Q: What is the target, and where does the binder sit on it?

A: It is an SCP2 sterol-binding domain-containing protein from Diaphorobacter. The site is mostly helical, with aromatic and aliphatic side chains bordered by positively charged ones.

Q: The target's sequence is: MEQDSLLRIFESIPEHVNRNAHLVHRGRYMNARLKISLADVPYLMEIRDGKIAQLTRTFPLFQTTDLVISAGSDAWAALWEKFPKAGWHDIFALHKRGAMQIEGESQVLFSNLQYLKDVLNTPRLRHGA

The starting design, a 68-residue minibinder, is: IEEQMAELARFLEENAGDERAGQLLDNLRIVREAWAEDAPPTGAFLRQARALVRFLRRFRREFRRAQQ

Modelled complex:
Amino acid sequence: MEQDSLLRIFESIPEHVNRNAHLVHRGRYMNARLKISLADVPYLMEIRDGKIAQLTRTFPLFQTTDLVISAGSDAWAALWEKFPKAGWHDIFALHKRGAMQIEGESQVLFSNLQYLKDVLNTPRLRHGA
Amino acid sequence: IEEQMAELARFLEENAGDERAGQLLDNLRIVREAWAEDAPPTGAFLRQARALVRFLRRFRREFRRAQQ
């Protein structure tokens, strides 16, 4: 998958999440800033009350984040396939094998892990599901 | 770690009527599923699994205290 297509797919996440009232409700207690990198392209994602309030490629000076999630293009592409391979189907499976780095505040991560998994899986909806 | 996660899962299942405990059970199951995969874990993953156990033990302690 080309890098530009991958970035466009990732940038669709706010629309997919914010339209999904069930998903927003499950994440309603999450208020956090995440650094999410697709290869060498970092994004700042701001979550407020379970909605994605901002997704930008620009970081203000001295911007802090609560979580850092990074992976190569191949990992993100595999995650977003219609029928992902076992071991490449979930952010924590990717993390276990070293294909994705997940770092940050334990409270934020473990309190919201299912929500984050679902948020980052929303690009699969492009396959008509 | 595996035994500790199983113990915490049982605790959360017994208390899943509580919304917070139910959410944490769902979250723990994600890590347990990854743990069970037939692949060697990275050191970073192992450190996070240990951090998860510590986080949930703290939650259990606070949960039990609130019921006294």
């Amino acid at each position: 998958m080309e890098q530009d297509s991958l970035l466009r797919i990732f940038e669709s996440i706010p629309e997919h999440v914010n339209r999904n009232a069930h998903l927003v409700h499950r994440g309603r207690y999450m208020n956090a800033r995440l650094k999410i990198s697709l290869a060498d392209v970092p994004y700042l994602m701001e979550i407020r009350d379970g909605k994605i309030a901002q997704l930008t490629r620009t970081f203000p000076l001295f911007q802090t984040t609560d979580l850092v999630i990074s992976a190569g293009s191949d990992a993100w592409a595999a995650l977003w396939e219609k029928f992902p391979k076992a071991g490449w189907h979930d952010i924590f499976a990717l993390h276990k094998r070293g294909a994705m780095q997940i770092e940050g505040e334990s409270q934020v991560l473990f309190s919201n892990l299912q929500y984050l998994k679902d948020v980052l899986n929303t690009p699969r909806l492009r396959h008509g599901a | 770690i595996e035994e500790q996660m199983a113990e915490l899962a049982r605790f959360l299942e017994e208390n899943a009527g509580d919304e917070r405990a139910g959410q944490l059970l769902d979250n723990l199951r994600i890590v347990r599923e990854a743990w069970a995969e037939d692949a060697p874990p990275t050191g970073a993953f192992l450190r996070q699994a240990r951090a998860l156990v510590r986080f949930l033990r703290r939650f259990r302690r606070e949960f039990r205290r609130a019921q006294q």

How do they meet?

A: The binder's second and third helices cover target Phe92, Phe110 and Leu113, while the loop between those helices meets target Lys96 and Arg97. All structures and changes in binding here are predicted, not measured. Each mutant is built from, and compared with, the best design so far, called the baseline.

Q: Would a mutant with Glu37Asp and Asp38Pro bind better or worse than the starting design?

A: Better, by prediction, so it becomes the baseline. In the binder's loop, Asp37 keeps the backbone hydrogen bond to target Lys96 and the salt bridge with Arg97. Pro38 grazes Lys96, where Asp38 had no steady contact, and binder Ala39 now rests against Arg97. Proline may stiffen the loop, but neither edit is tested alone.

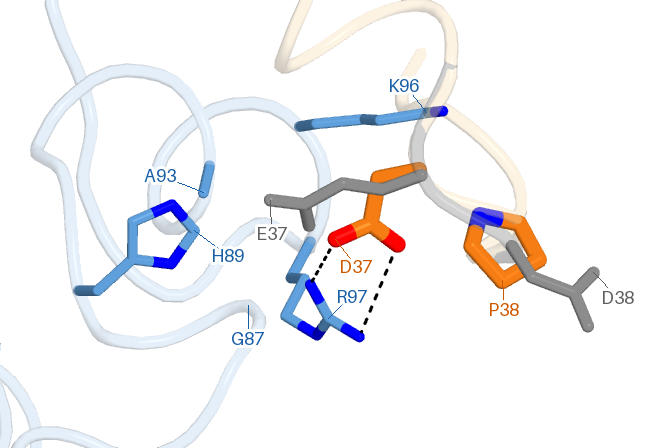
Glu37Asp and Asp38Pro, with old side chains in gray, new ones in orange, and target residues, including Lys96 and Arg97, in blue. Dashes in these pictures mark polar contacts in a single prediction; the discussion ignores those that don't recur across predictions.

Q: Is Phe45Tyr bad news for binding?

A: Yes, predicted binding is far worse, and Phe45 stays. Either ring, on the binder's third helix, lies against target Phe92, His95 and Lys96, so the contacts alone don't explain the loss. Tyrosine adds only a hydroxyl, which may be costly to bury without a hydrogen-bond partner.

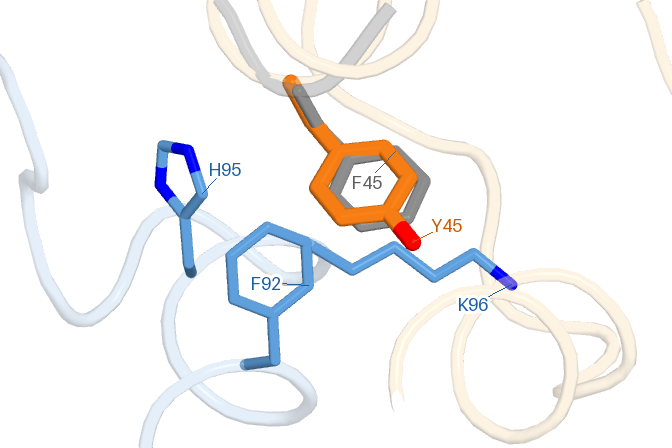
Phe45Tyr beside target Phe92, His95 and Lys96.

Q: How does Ile30Trp with Ala39Tyr compare with the baseline?

A: It probably underperforms by a wide margin, and both edits are dropped. On the second helix, Ile30 touches target Leu113, Gln114 and Lys117. Tryptophan leaves Gln114, spreads onto Ile91 and Phe92, and hydrogen-bonds to Asp90, while binder Asn27 loses its bond to the backbone of target Ser111. Tyr39 keeps alanine's contacts. The bulky indole may displace the helix, though the tyrosine could share the blame.

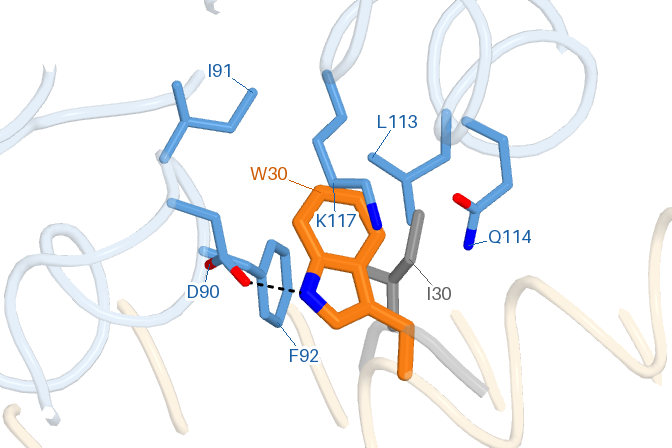
Ile30Trp among target Asp90, Ile91, Phe92, Leu113, Gln114 and Lys117.

Q: Would Gln48Tyr with Phe55Leu count as affinity maturation?

A: No, predicted affinity erodes sharply, so the baseline stands. On the third helix, Gln48 hydrogen-bonds to target His95 and the Ile102 backbone. Tyrosine trades those bonds for broader packing and a bond to the Gly104 backbone. Leu55 keeps target Gln107 but loses Phe110, and binder Thr42 loses its backbone bond to target Lys96. Covering more surface at one position evidently need not make up for lost interactions.

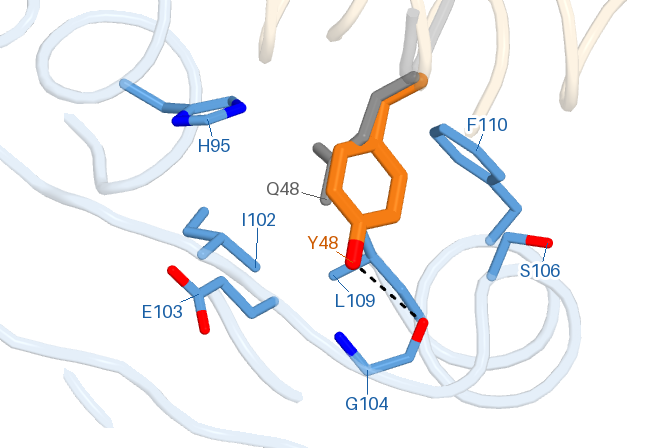
Gln48Tyr near target His95, Ile102, Gly104 and Phe110.

Q: What is the effect of Thr42Ile?

A: Neutral: predicted binding is about the same, and Thr42 stays. This loop residue bonds to target Lys96 backbone to backbone, which isoleucine does too. Its added contact with target Gly98 brings no clear benefit.

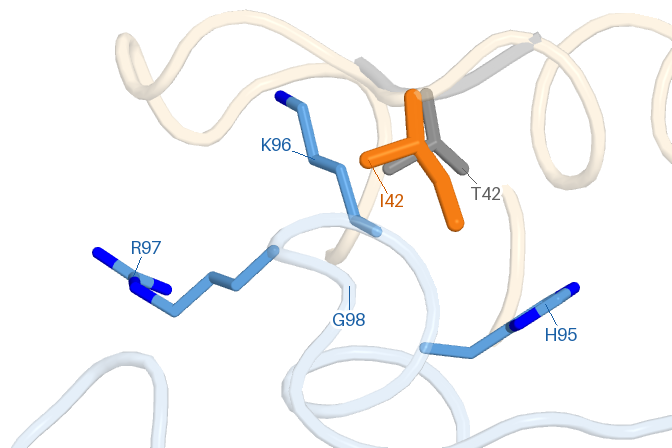
Thr42Ile alongside target His95, Lys96, Arg97 and Gly98.

Q: Is it true that combining Leu24Ala, Ala39Ser, Thr42Ser and Leu52Val weakens binding?

A: Yes, it is predicted to, and none is kept. Both serines preserve the loop's backbone bonds to target Lys96, but Ser39 loses alanine's packing against Arg97. Ala24 only brushes target Phe110, much as leucine did. Val52 still meets that ring, and binder Asn27, Val31 and Leu56 gain contact with it. Smaller side chains may fill the interface less well, but no single cause can be separated.

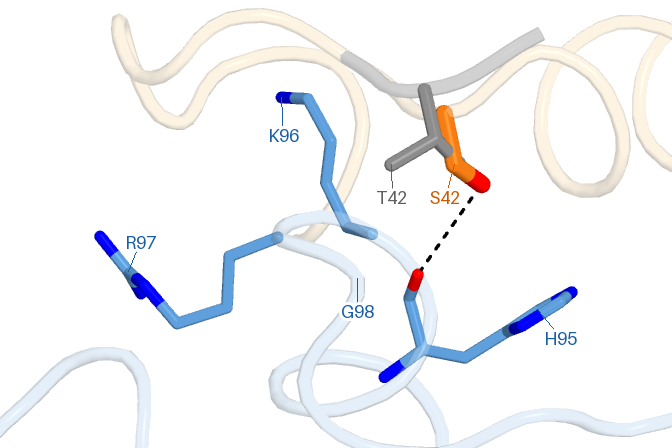
Thr42Ser next to target His95, Lys96, Arg97 and Gly98.

Q: Would the Glu33Lys mutant bind better or worse than the baseline?

A: Worse, in the prediction, so Glu33 remains. This second-helix glutamate lies close to target Asp90, a like charge, so reversing it might seem helpful. Yet lysine finds no lasting partner on the target. The contacts don't explain the loss, though the site's positive charges may make another one unwelcome.

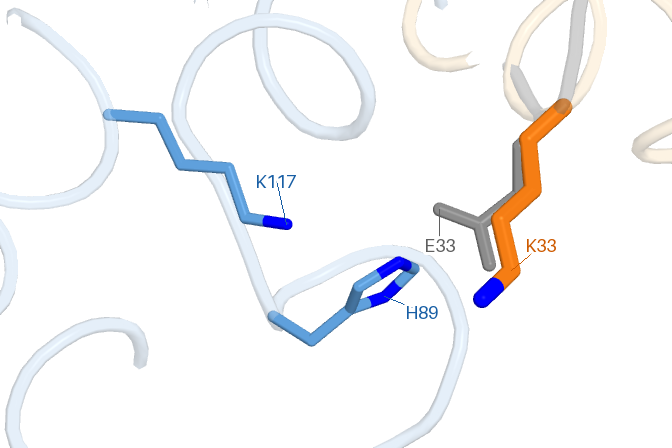
Glu33Lys with target His89 and Lys117.

Q: Does Trp35Tyr spell trouble for binding?

A: No, it is predicted to be neither good nor bad, and Trp35 stays. This second-helix position hydrogen-bonds to target Lys96 through its backbone, which either aromatic residue can supply.

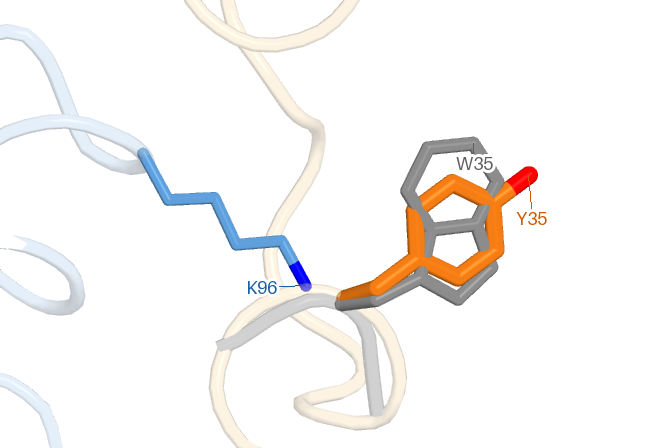
Trp35Tyr near target Lys96.

Q: How do Glu19Ile, Trp35Tyr, Asp37His and Ala39Asp fare together?

A: They probably underperform the baseline badly, and are discarded. The mutant cannot be placed on the target with confidence, so its contacts are unknown. The edits remove the acidic groups that pair binder Glu19 with target Arg28 and binder Asp37 with target Arg97. That is a plausible cost, although neither loss is isolated.

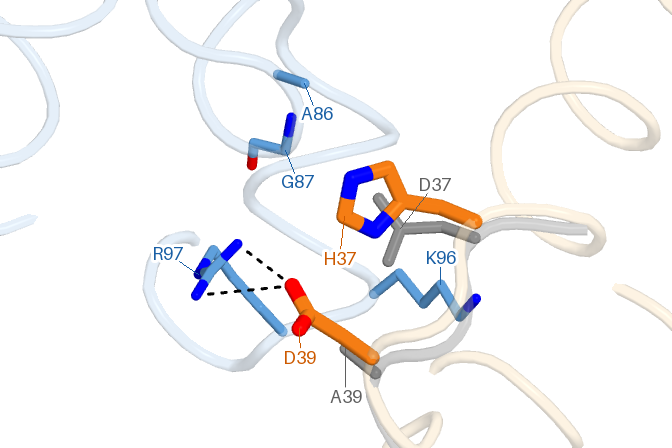
Asp37His and Ala39Asp with target Ala86, Gly87, Lys96 and Arg97.

Q: Is Leu52Phe an affinity-maturing edit?

A: Yes, predicted affinity rises, and Phe52 joins Asp37 and Pro38 in the baseline. Like leucine, it reaches from the third helix to target Phe110, but its ring may offer that aromatic side chain a broader, better-fitting surface. Binder Ala51 also gains contact with Phe110, and binder Asp26 with target Gln114.

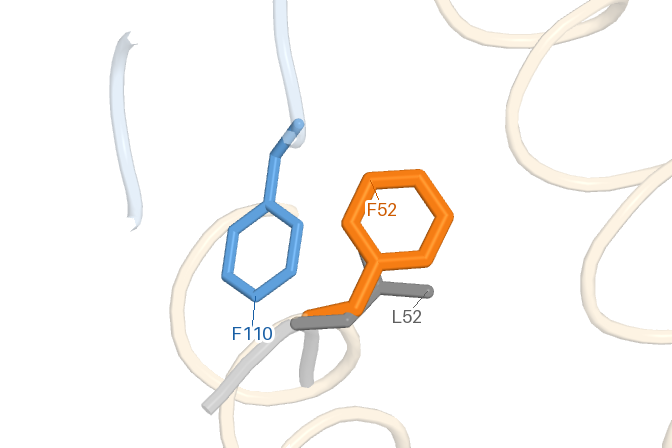
Leu52Phe beside target Phe110.

Q: How would you characterise Ile30Val?

A: As neutral: modelled binding is essentially unaltered, so the edit is not adopted. Valine is one carbon smaller yet touches the same target residues, Phe92, Leu113, Gln114 and Lys117. A compact branched side chain seems sufficient here.

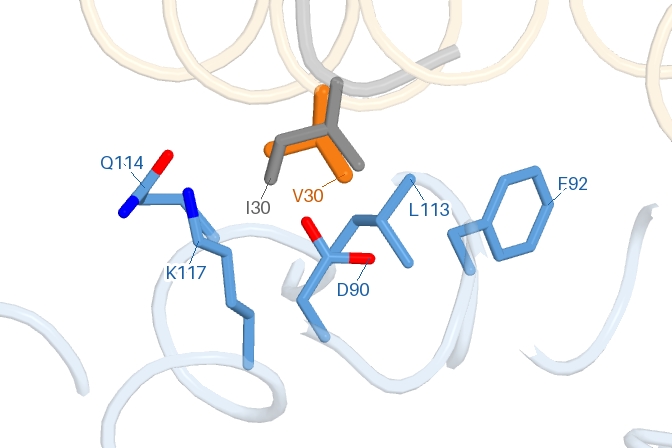
Ile30Val among target Phe92, Leu113, Gln114 and Lys117.

Q: Does the Phe55Val mutant bind more poorly than the baseline?

A: Yes, it is expected to, and Phe55 is retained. Its ring lies against target Gln107 and Phe110, whereas valine scarcely reaches Gln107 and misses Phe110. Binder Ala51 loses Phe110 as well. This third-helix position appears to need a side chain large enough to reach that ring.

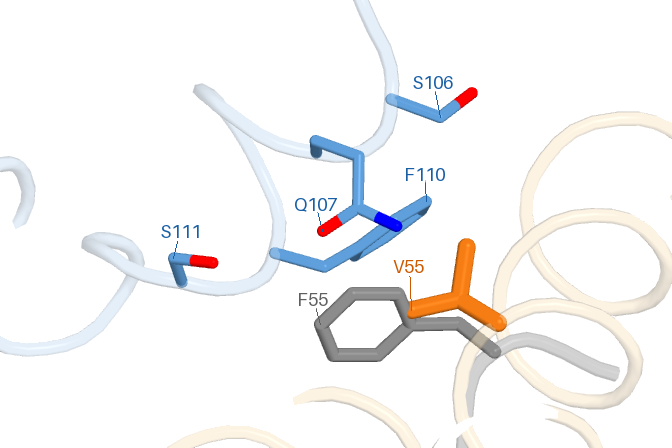
Phe55Val near target Ser106, Gln107, Phe110 and Ser111.

Q: Would Asn27His, Glu33Asn, Ala36Gly and Ala51Glu together bind better or worse?

A: Far worse, by prediction, and the baseline holds. Binder Asn27 hydrogen-bonds to the target backbone at Phe110, Ser111 and Gln114; histidine loses the Ser111 bond. Asn33 keeps a bond that Glu33 makes to target His89 in this baseline, and Gly36 gives up a faint touch on Lys96. Glu51 gains a bond to target Ser106 but puts a charge beside Phe110. That charge, the altered fit at 27 and glycine's tendency to loosen helices could each contribute.

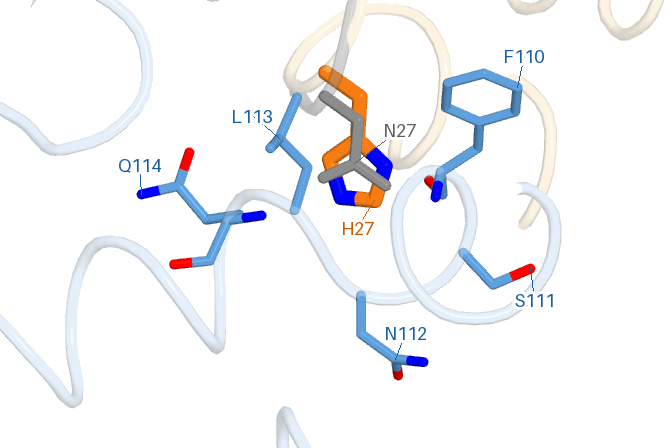
Asn27His alongside the target stretch from Phe110 to Gln114.

Q: Is pairing Phe45Tyr with Phe52Val bad news?

A: Yes, computed binding falls steeply, and neither is kept. Tyr45 still meets target Phe92, His95 and Lys96, and Val52 still meets Phe110. Packing around that ring shifts, with binder Leu24, Asn27 and Leu28 gaining contact and Ala51 losing it. Phe45Tyr alone already carries a large predicted penalty, so valine's share is uncertain.

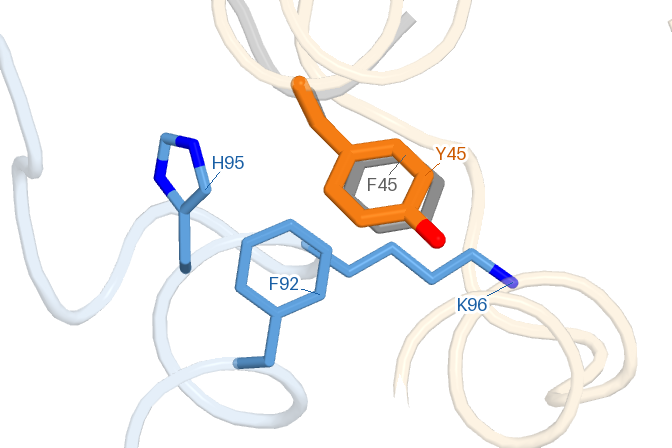
Phe45Tyr with target Phe92, His95 and Lys96.

Q: How does a mutant with Ile1Met, Glu2Asp, Ile30Val and Gln48Asn compare?

A: It probably outperforms the baseline, and all four edits carry forward. Binder positions 1 and 2 make no steady target contact before or after. Val30 keeps target Leu113, Gln114 and Lys117 but loses Phe92. Asn48 preserves the hydrogen bonds to target His95 and the Ile102 backbone without glutamine's packing against His95, and binder Ala39 loses its backbone bond to Lys96. These contacts don't explain the gain. A shorter amide might make the same bonds with less flexibility to give up, but that edit is not isolated.

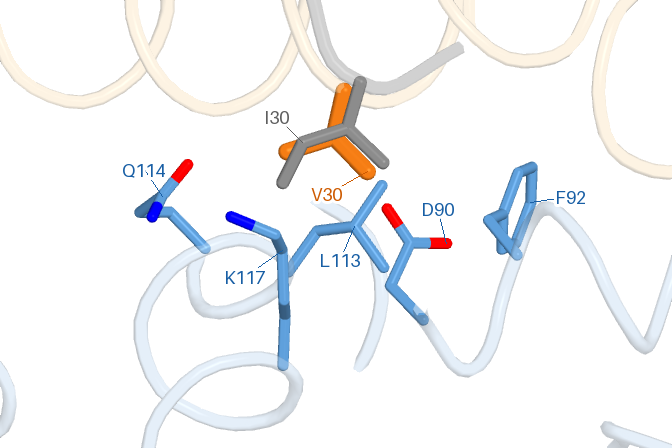
Ile30Val near target Asp90, Phe92, Leu113, Gln114 and Lys117.

Q: Would Leu24Lys with Asn48Pro mature affinity?

A: No, predicted affinity drops greatly, and both are rejected. No reliable bound arrangement emerges, so any explanation is inference. Proline cannot make Asn48's side-chain hydrogen bonds and tends to disrupt a helix, while Lys24 puts a charge where leucine skims target Phe110 and Ser111.

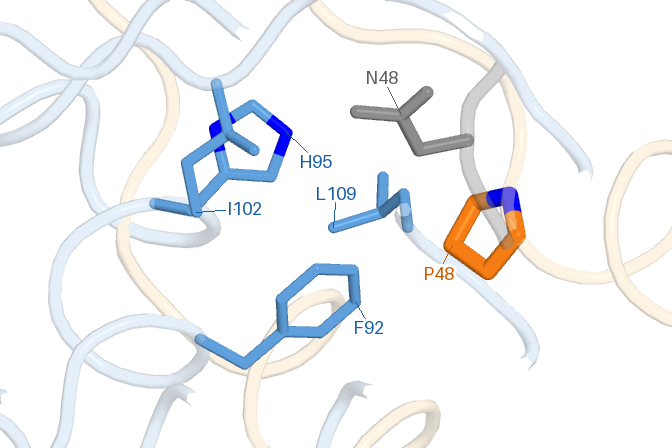
Asn48Pro, laid onto the earlier design's pose, with target Phe92, His95, Ile102 and Leu109.

Q: What does Gln23Asp do to binding?

A: It leaves predicted binding about level, and Gln23 stays. From the second helix, glutamine lightly touches target Arg26, Arg28 and Tyr29, whereas aspartate forms a salt bridge with Arg28. Such a pair may bring little net gain because both charges give up favourable interactions with water.

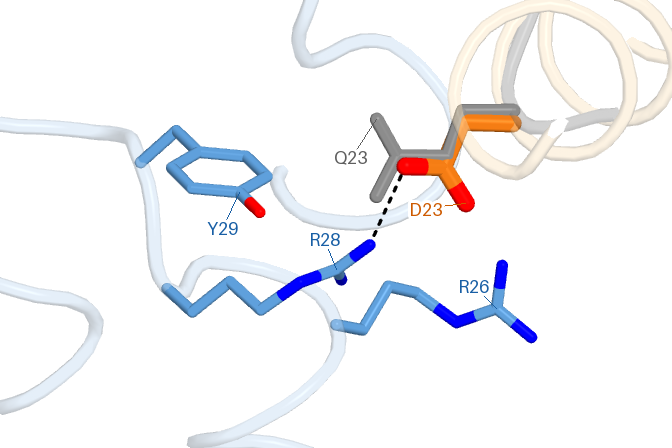
Gln23Asp beside target Arg26, Arg28 and Tyr29.

Q: Is it true that Ala36Tyr, Ala39Glu, Asn48Tyr and Ala51Tyr together bind more poorly?

A: Yes, far more poorly in the prediction, so the baseline is unchanged. Tyr48 exchanges the hydrogen bonds to target His95 and Ile102 for contact with Phe92, Leu109, Phe110 and Leu113. Tyr36 and Tyr51 find no new partners, although Glu39 adds a salt bridge with target Arg97 and a backbone bond to Lys96. Elsewhere, binder Val30 loses target Leu113, Val31 loses Phe92, and Glu19 loses a bond to target Tyr29. The added rings may crowd the interface, but their effects cannot be separated.

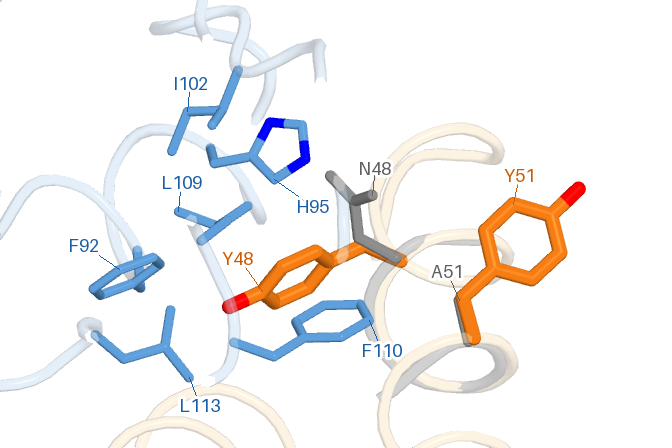
Asn48Tyr and Ala51Tyr among target Phe92, His95, Ile102, Leu109, Phe110 and Leu113.

Q: Which design is best overall?

A: The one carrying Ile1Met, Glu2Asp, Ile30Val, Glu37Asp, Asp38Pro, Gln48Asn and Leu52Phe. It is predicted to bind far better than the start, with a confidently modelled interface.

Its sequence is: MDEQMAELARFLEENAGDERAGQLLDNLRVVREAWADPAPPTGAFLRNARAFVRFLRRFRREFRRAQQ

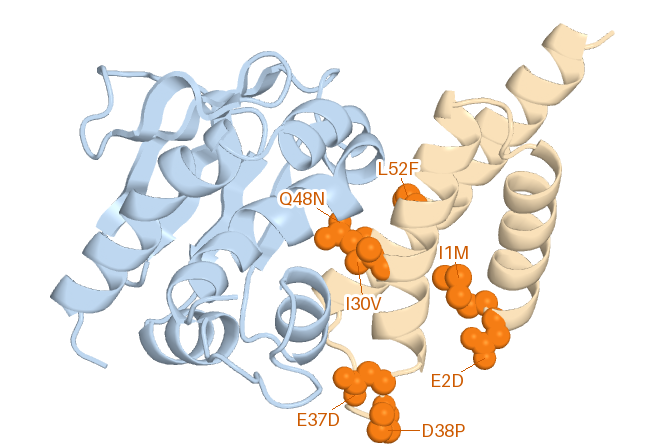
The whole final complex, with the target pale blue, the binder pale orange, and side chains that differ from the start as orange spheres.

Q: What does this target want from a binder?

A: The predictions favour phenylalanines along the binder's third helix: Phe45 against target Phe92, His95 and Lys96, and Phe52 and Phe55 against target Phe110. Single edits support each choice. They also favour compact amides, with binder Asn27 bonding to the target backbone and Asn48 to target His95 and Ile102, though that evidence comes from combined edits. At binder position 30, valine or isoleucine serves.

Around this core, the favoured design holds target Lys96 largely through backbone bonds, which may be why binder positions 35 and 42 tolerate some change. Its loop carries Asp37 and Pro38, and its acidic Glu19 and Asp37 pair with target Arg28 and Arg97 respectively.

The predictions argue against tyrosine at binder position 45, valine at 55 and lysine at 33. Less certainly, since other edits accompany them, they disfavour tryptophan at 30, tyrosine or proline at 48, large side chains at 51 and valine at 52. An extra contact or salt bridge does not by itself ensure better predicted binding.